Target, anti-sigma factor antagonist: MALPQLNVHRHDRNTHALLTLAGEIDLTTAPLVRAALTECLRDGIRTVDVDLTAITFCDGSGLNAFLTAYQIAHEAGTTVQLHHPPPPTARVIEITGSGFLLHELHALPRTPAARRVPAASGGAL

Starting antibody Fv, with the heavy chain (HC) and light chain (LC) each numbered sequentially: VH: QVQLVQSGAEVKKPGASVKVSCETSGYTFLTYRLSWVRQAPGHGLEWMGWILPILDVENYAQKLQGRVTMTTDTSTSTAYMELRSLRSDDTAVYYCARMIKGDLALDYWGQGTLVTVSS VL: DIQMTQSPSSVSASVGDRVTITCRASQGIDNFLAWFQHKPGKAPKLLIYAASNLQSGVPSRFSGSGSGTDFTLTISSLQPEDFATYYCQQSDSARLTFGQGTRLEIK

A model of the two together, with the target as the first chain:
């Protein structure tokens, strides 16, 4: 039994969820991300912001598994946005043609001490 | 054209179960949440729960937790609601309704199914 | 769960009257509020979603307003077909809740 190489932390504000990922995204950890997105959908979350600041590794296989979960969320009407990918992770996202996930990041400020995401989508509360 | 067509009226005794079906057409069944709502005689509308077919995930009203099961058959685009351990106060008209993506308001409704629970 | 309280519980009015029905949520629900019309023997019908958006096919005499906790449905000039029970419903939580309903009767 291997220790988890990815930690997923969820913080909700109404129907907006912030998922903070720390560690590695690959085939062995992708199920954790898929499970977190599935629970967001179960809870009626409208917008999921994924904070990638603490990701240390991401390969194409892990990203592809994440894109499958993204597609399901998108088809069910839930917005998923990726934020603050470290340069190696951002490169994998761009090389695999998944840059569209990054187009919505520009509205969210980076807050190193708090790692919060403003509730820009879904209106003010 | 969106349609939700429900199964016919049922008469049950206390302690029994009932399973109501909702056959959908005219939209992408997999990607819309579908709610069940009931109305007992002389009472208002009561939300029972919803199911999201593409993930087979559900959310149930607190009061019904443990007594209700919502399922789907994706090959026929049909949703089911099963209510167990029926009581006389479960007598109601049961509706299925599609939920708008993102907003989750109930935009299209089935015709309703009367379930009568009596000894 | 979020409680939805409607006021009044019933109202008597005449054709041509302006009627206002209110709905209060037990906590902030942003604009995730819908209004439904329900007539005996028929399925409920969506009128307004997102507090103020008129559903397709609904007459423009219906309007909705409000945000946060306090919401209003207005019928600007009652027609004979508008006599029904009206429900508000919140969808801010994954567990939806309805108000208790407001019965609109002919005077």
């Amino acid at each position: 039994m291997a220790l988890p190489q990815l930690n997923v932390h969820r913080h909700d504000r109404n129907t907006h969820a912030l998922l903070t990922l720390a560690g590695e995204i690959d085939l062995t950890t992708a199920p954790l991300v898929r499970a977190a997105l599935t629970e967001c959908l179960r809870d009626g979350i409208r917008t999921v912001d994924v904070d990638l600041t603490a990701i240390t590794f991401c390969d194409g296989s892990g990203l592809n598994a994440f894109l499958t979960a993204y597609q399901i969320a998108h088809e069910a009407g839930t917005t998923v946005q990726l934020h603050h990918p470290p340069p190696p992770t951002a490169r994998v996202i761009e090389i695999t043609g998944s840059g569209f996930l990054l187009h919505e990041l520009h509205a969210l400020p980076r807050t190193p001490a708090a790692r919060r995401v403003p509730a820009a989508s879904g209106g003010a509360l | 054209q969106v349609q939700l067509v429900q199964s016919g009226a049922e008469v049950k005794k206390p302690g029994a179960s009932v399973k109501v079906s909702c056959e959908t057409s005219g939209y992408t069944f997999l990607t819309y949440r579908l709610s069940w709502v009931r109305q007992a005689p002389g009472h208002g509308l009561e939300w029972m729960g919803w199911i999201l077919p593409i993930l087979d995930v559900e959310n149930y009203a607190q009061k019904l937790q443990g007594r209700v099961t919502m399922t789907t058959d994706t090959s026929t685009s049909t949703a089911y609601m099963e209510l167990r351990s029926l009581r006389s106060d479960d007598t109601a008209v049961y509706y299925c309704a599609r939920m708008i993506k993102g907003d989750l308001a109930l935009d299209y409704w089935g015709q309703g199914t009367l379930v009568t629970v009596s000894s | 769960d979020i409680q939805m309280t409607q006021s009044p519980s019933s109202v008597s009015a005449s054709v041509g009257d302006r009627v206002t029905i209110t709905c209060r949520a037990s906590q902030g629900i942003d604009n995730f509020l819908a209004w439904f019309q329900h007539k005996p023997g028929k399925a409920p019908k969506l009128l307004i979603y997102a507090a103020s958006n008129l559903q397709s096919g609904v007459p423009s005499r219906f309007s909705g307003s409000g945000s946060g906790t306090d919401f209003t449905l207005t019928i600007s000039s009652l027609q004979p077909e508008d006599f029904a029970t009206y429900y508000c419903q919140q969808s801010d939580s994954a567990r939806l809740t309805f108000g208790q309903g407001t019965r609109l009767e002919i005077k």

All structures and effects on binding described here were computed, and none has been tested at the bench.

## Mutant 1: HC position 104

The first mutant had methionine in place of HC Leu104, in CDR-H3, and the predicted effect was positive. The leucine had only grazed Gly44 and Arg46 in a target loop, whereas the methionine packed against Gly44, with some movement of the antibody on the target. Glycine leaves the backbone exposed, and a flexible, unbranched side chain may have settled against it more easily. This mutant became the working design.

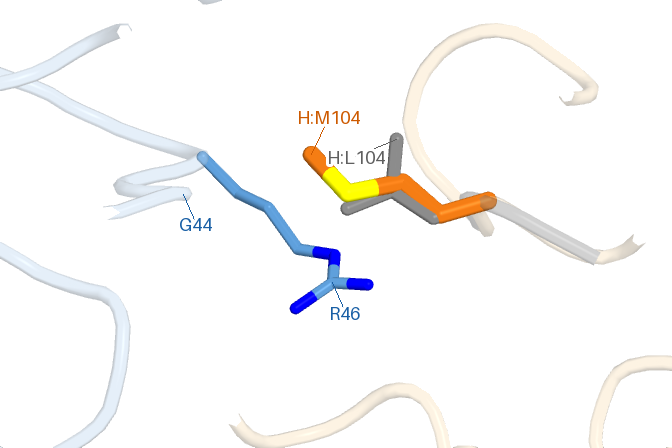
Methionine in place of HC Leu104 near target Gly44 and Arg46, with the old side chain gray, the new one orange and target residues blue. Throughout, dashed lines are the polar contacts of just the one model drawn; the text counts only contacts that most of the models share.

## Mutant 2: HC position 101 and LC position 92

Tyrosine in place of HC Lys101, together with glutamine in place of LC Asp92, was predicted to destabilize the complex severely. In CDR-H3, Lys101 had hydrogen-bonded to the backbone of target Glu75 and lain against Ala76 and Gly77, where a helix ends. Asp92, in CDR-L3, had been at the fringe of target Thr15 and Arg46. The mutant gave no reliable pose, so its contacts could not be read. Lys101 had more to lose, but this pair alone could not assign blame. Both replacements were dropped.

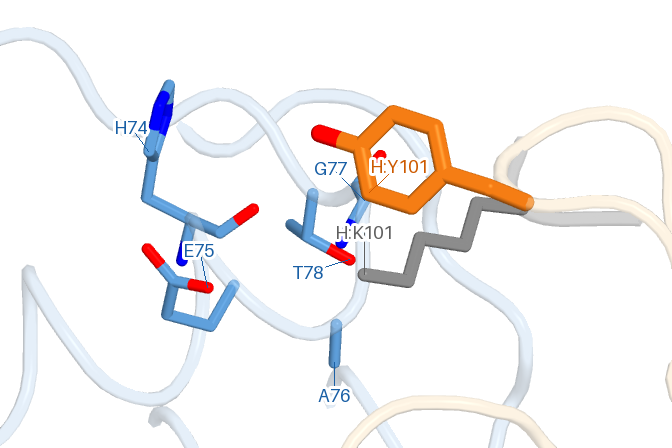
Tyrosine in place of HC Lys101, overlaid on the earlier pose beside target residues His74 to Thr78.

## Mutant 3: HC position 103 and LC position 91

With leucine in place of HC Asp103 and aspartate in place of LC Ser91, the antibody scored below the working design. Both original residues had hydrogen-bonded to target Arg46 through their backbones. Asp91 kept its bond, but Leu103 hardly reached the arginine. As the pose shifted, LC Asp92 gained a salt bridge to Arg46 and packing on target Asn14, while HC Leu55 lost contact with target Thr38. The gains apparently did not cover the losses, though the two replacements could not be judged separately. Neither was kept.

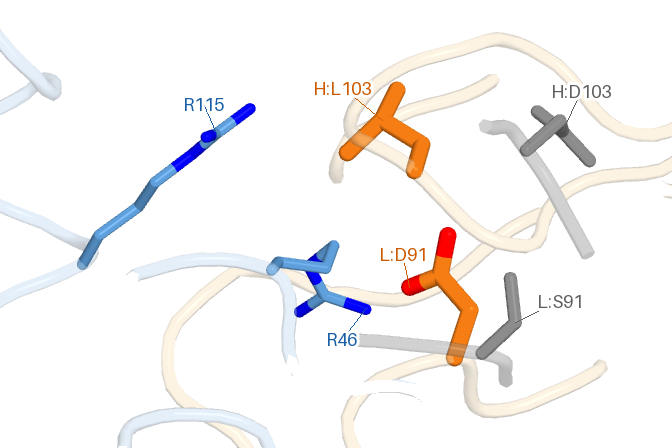
Leucine in place of HC Asp103 and aspartate in place of LC Ser91, with target Arg46 and Arg115.

## Mutant 4: LC position 93

Tryptophan in place of LC Ser93 was expected to reduce affinity. This CDR-L3 serine had made no consistent contact with the target, and the tryptophan reached Asn14 in a target loop. An added contact does not explain a loss, but the pose also moved, so accommodating the large ring may have cost more than a polar loop residue could repay. Serine stayed.

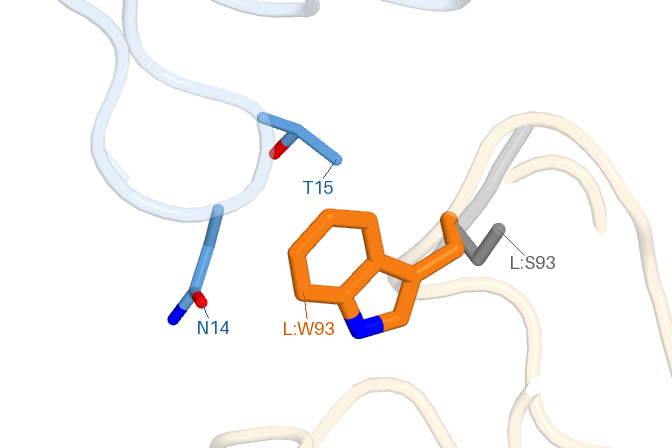
Tryptophan in place of LC Ser93 near target Asn14 and Thr15, with the old binder overlaid on the new pose.

## Mutant 5: HC position 54

Valine in place of HC Ile54, in CDR-H2, was predicted to be tolerated, with essentially no change. Both side chains packed on Ile72 in a target helix, and in the shifted pose HC Lys101 added packing on target Glu75. Valine is one carbon smaller but similarly branched and nonpolar, which seemed sufficient for this hydrophobic contact. The working design retained isoleucine.

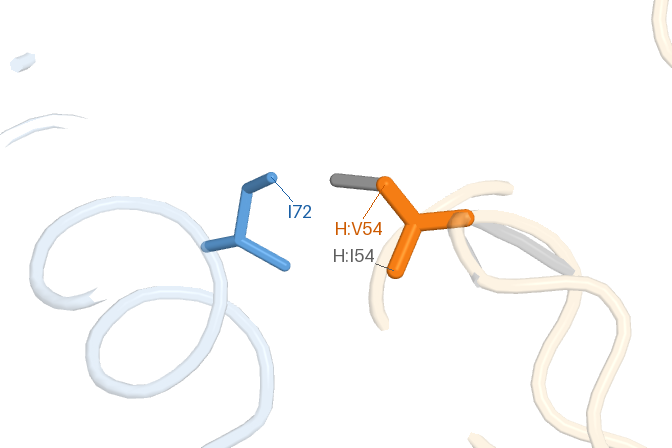
Valine in place of HC Ile54 beside target Ile72, with the old binder overlaid on the new pose.

## Mutant 6: LC position 94

For tyrosine in place of LC Ala94, the predicted effect was negative. The alanine, in CDR-L3, had packed on target Asp43, and the tyrosine did the same without finding another partner. The contacts therefore offered little explanation, although the shifted pose suggested that the ring was awkward to fit where a methyl group had sufficed. The replacement was discarded.

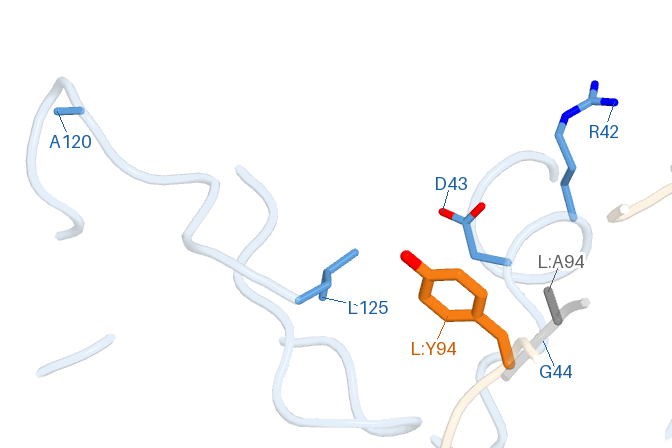
Tyrosine in place of LC Ala94, with target Arg42, Asp43, Gly44, Ala120 and Leu125.

## Mutant 7: HC position 31

A mutant with phenylalanine in place of HC Thr31 scored about level with the working design. Either residue at this CDR-H1 position packed on target Glu75. A charged glutamate offers a ring little hydrophobic surface, which may be why the extra bulk brought nothing. Threonine was retained.

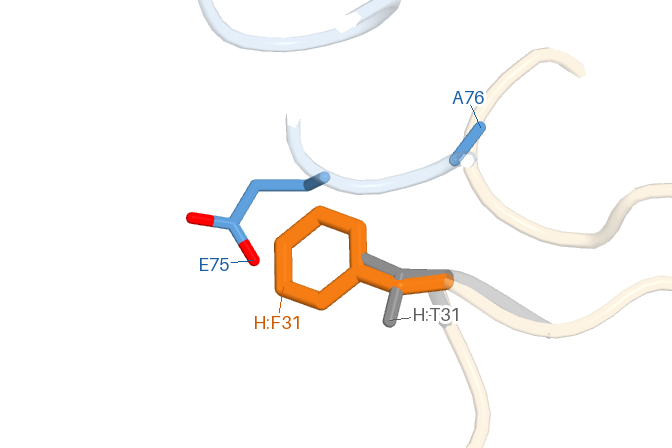
Phenylalanine in place of HC Thr31, next to target Glu75 and Ala76.

## Mutant 8: HC position 33 and LC position 95

Methionine in place of HC Arg33, combined with leucine in place of LC Arg95, was predicted to be highly damaging. Arg33, in CDR-H1, had hydrogen-bonded to the backbone of target Leu41, something a methionine side chain cannot do with a carbonyl. Arg95, in CDR-L3, had no stable target contact, though it could have supported the neighboring loops. No trustworthy pose emerged. The lost bond was a plausible cause, but two positive charges had gone at once, and both arginines were kept.

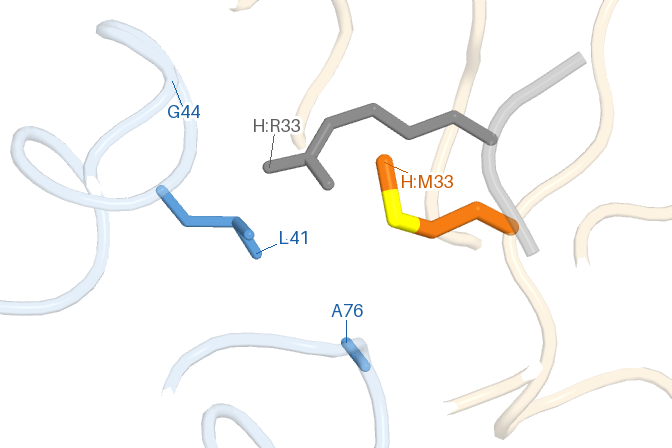
Methionine in place of HC Arg33, with target Leu41, Gly44 and Ala76.

## Mutant 9: HC position 50 and LC position 94

The next mutant carried glutamate in place of HC Trp50 and lysine in place of LC Ala94, and it scored far below the working design. Trp50, in CDR-H2, had packed on target Arg42, and Ala94 on the adjacent Asp43. On paper, each new residue offered an opposite charge to its partner, yet the complex could not be modeled with confidence. Losing the broad indole surface or crowding position 94 might each have outweighed that attraction. Neither replacement went forward.

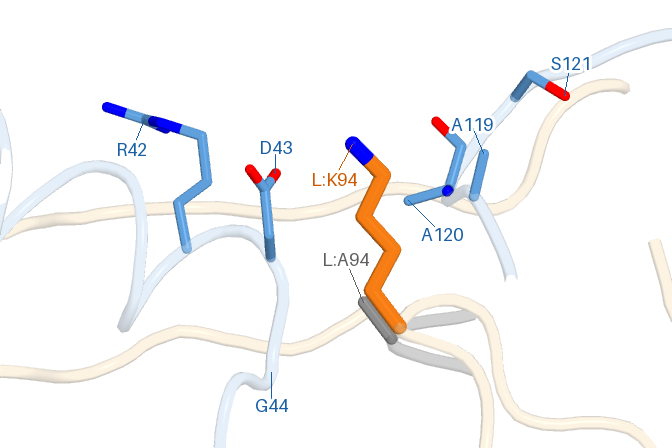
Lysine in place of LC Ala94, overlaid on the earlier pose near target Arg42 to Gly44 and Ala119 to Ser121.

## Mutant 10: LC position 91

Glycine in place of LC Ser91 was predicted to destabilize the complex. The backbone hydrogen bond to target Arg46 survived, so the contacts did not account for the result. The pose did move, and glycine may have loosened the stretch of CDR-L3 that presents this bond. Serine remained in the working design.

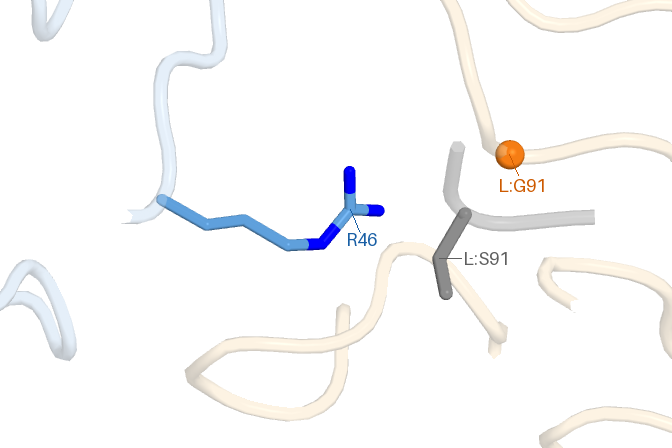
Glycine in place of LC Ser91, beside target Arg46.

## Mutant 11: HC position 55

Putting phenylalanine in place of HC Leu55 was expected to reduce affinity. The CDR-H2 leucine had bridged two target helices, touching Thr38 and Leu41 on one and Ile72 on the other. Phenylalanine held on to Leu41 and Ile72 but traded Thr38 for Ala73 as the pose shifted. Both residues are hydrophobic, so shape was the likelier issue, with the flat ring fitting this patch less well. Leucine was kept.

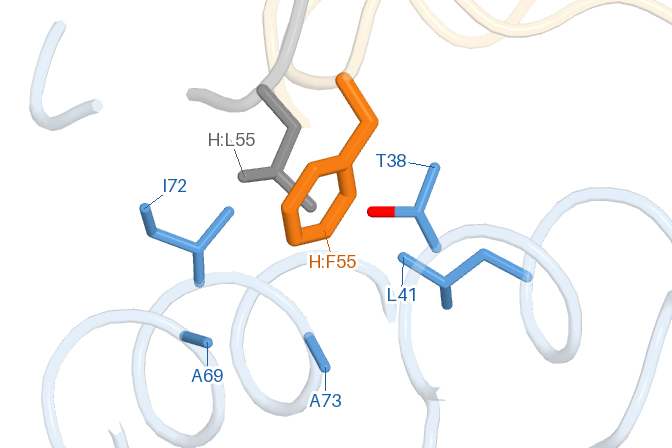
Phenylalanine in place of HC Leu55, among target Thr38, Leu41, Ala69, Ile72 and Ala73.

## Mutant 12: HC position 102

Arginine in place of HC Gly102, in CDR-H3, was predicted to be advantageous. Glycine had offered only a backbone hydrogen bond to target Arg46. Arginine preserved it, packed on Arg46, and added hydrogen bonds to the backbones of target Arg46 and Gly77 and to Thr47 and Thr79 on the target's strands. With the accompanying shift, HC Lys101 packed on target Glu75 and LC Phe32 on target Thr15. A long side chain ending in several donors apparently suited this cluster of acceptors, despite the nearby positive charge. The mutant became the working design.

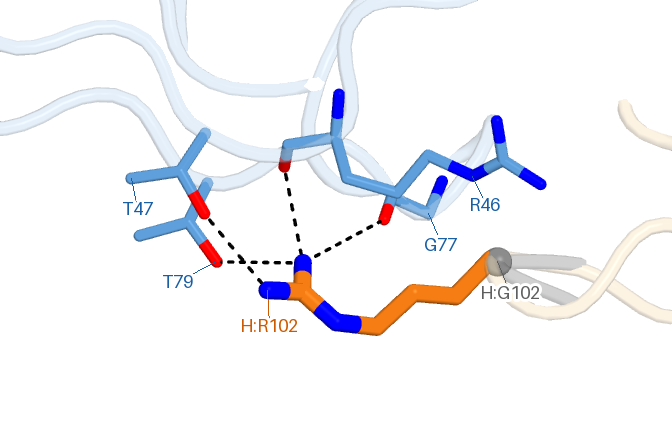
Arginine in place of HC Gly102, with target Arg46, Thr47, Gly77 and Thr79.

## Mutant 13: HC position 58 and LC position 92

Threonine in place of HC Glu58, along with glutamine in place of LC Asp92, was expected to enhance affinity. Position 58, in CDR-H2, made the same backbone hydrogen bond to target Arg42 as before. Asp92 had only brushed target Asn14, Thr15 and Arg46, whereas the longer glutamine packed on Thr15 and bonded to Arg46 through its backbone. Meanwhile, HC Met104 lost its packing on target Gly44.

The new contacts pointed toward Gln92, but neither replacement was tested alone. Its presence here also made Tyr101 the likelier culprit in mutant 2. Both replacements joined the working design.

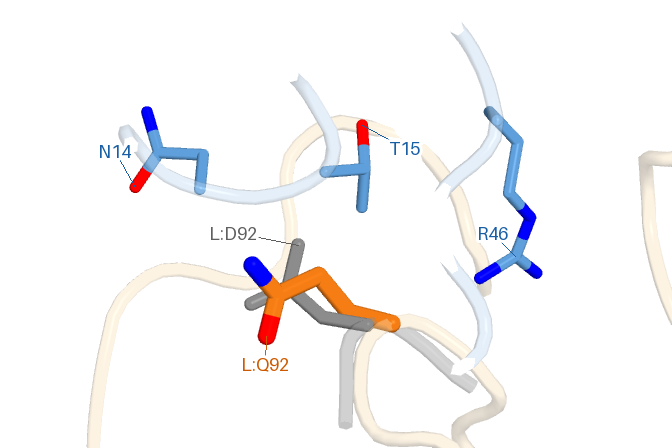
Glutamine in place of LC Asp92, near target Asn14, Thr15 and Arg46.

## Mutant 14: HC position 101

With histidine in place of HC Lys101, the predicted effect was neutral. Histidine maintained the hydrogen bond to the target Glu75 backbone and the contact with Ala76, while exchanging packing on Glu75 for Gly77. Nearby, HC Arg102 packed on Gly77 and HC Met104 regained Gly44, but HC Asp103 lost its bond to Arg46. A compact nitrogen donor thus seemed able to stand in for lysine, where the larger tyrosine perhaps could not. Lysine stayed.

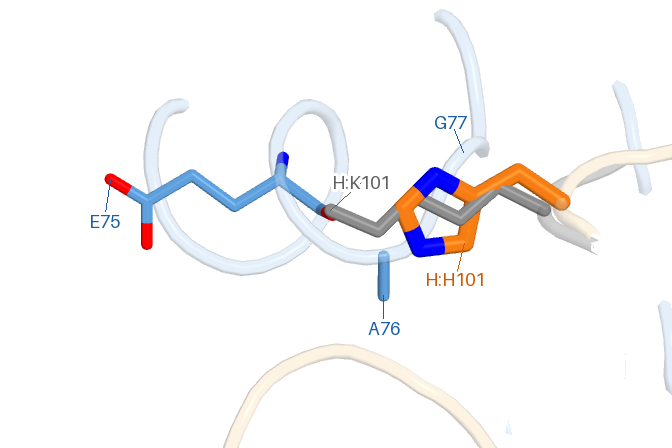
Histidine in place of HC Lys101, beside target Glu75, Ala76 and Gly77.

## Mutant 15: LC position 92

Phenylalanine in place of LC Gln92 was predicted to leave affinity about unchanged. It kept the packing on target Thr15 and the backbone bond to Arg46, and also touched Asn14. Since a polar amide and a nonpolar ring served equally, reaching the target loop probably mattered more than side-chain chemistry. Glutamine was retained.

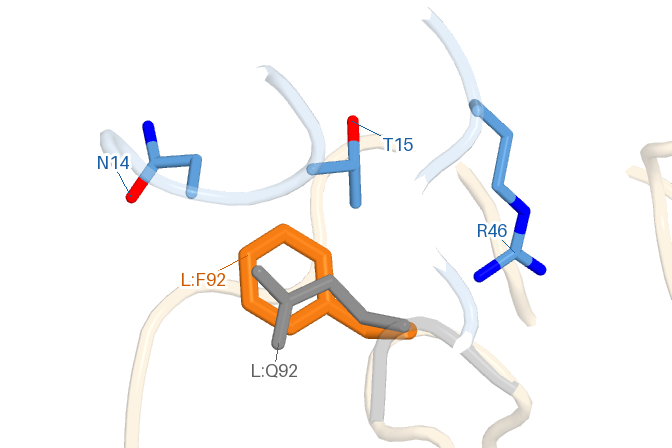
Phenylalanine in place of LC Gln92, near target Asn14, Thr15 and Arg46.

## The resulting design and what the target asked of it

The best design was mutant 13, carrying HC Thr58, Arg102 and Met104 and LC Gln92. It scored far above the starting antibody, with a confidently predicted interface.

Its sequence: VH: QVQLVQSGAEVKKPGASVKVSCETSGYTFLTYRLSWVRQAPGHGLEWMGWILPILDVTNYAQKLQGRVTMTTDTSTSTAYMELRSLRSDDTAVYYCARMIKRDMALDYWGQGTLVTVSS VL: DIQMTQSPSSVSASVGDRVTITCRASQGIDNFLAWFQHKPGKAPKLLIYAASNLQSGVPSRFSGSGSGTDFTLTISSLQPEDFATYYCQQSQSARLTFGQGTRLEIK

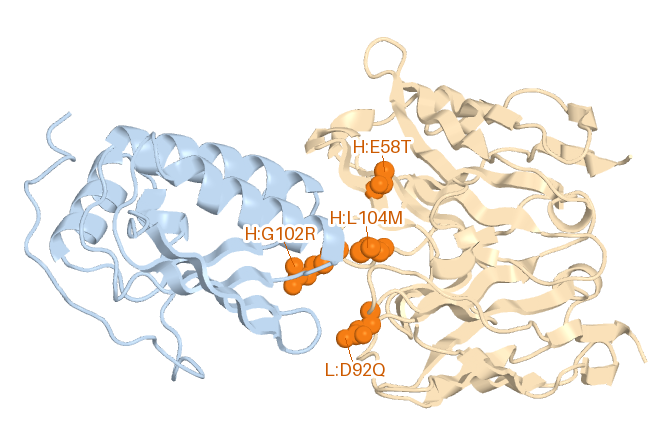
The whole final complex, with the target pale blue, the antibody pale orange and the side chains that differ from the start as orange spheres.

The predictions favored surrounding target Arg46 with backbone hydrogen bonds, from HC Arg102 and Asp103 and LC Ser91 and Gln92, and with packing from LC Phe32 and HC Met104. The clearest single gains came from a long, multiple donor at HC 102, reaching target Thr47, Gly77 and Thr79, and a flexible nonpolar residue at HC 104. Glutamine or phenylalanine served at LC 92, and lysine or histidine at HC 101.

On the target helices, the models favored aliphatic packing over Thr38, Leu41 and Ile72, with leucine at HC 55, isoleucine or valine at HC 54, and HC Leu52 alongside. Target Arg42 was held by packing from HC Trp50 and Val57 and hydrogen bonds from Thr58 and Asn59. Keeping Trp50 and the HC Arg33 bond to the Leu41 backbone looked prudent, although each was replaced only as part of a pair.

The predictions argued against large rings at HC 55, LC 93 and LC 94, against glycine at LC 91, and less directly against tyrosine at HC 101. They gave no support to adding charges simply to complement the target's own.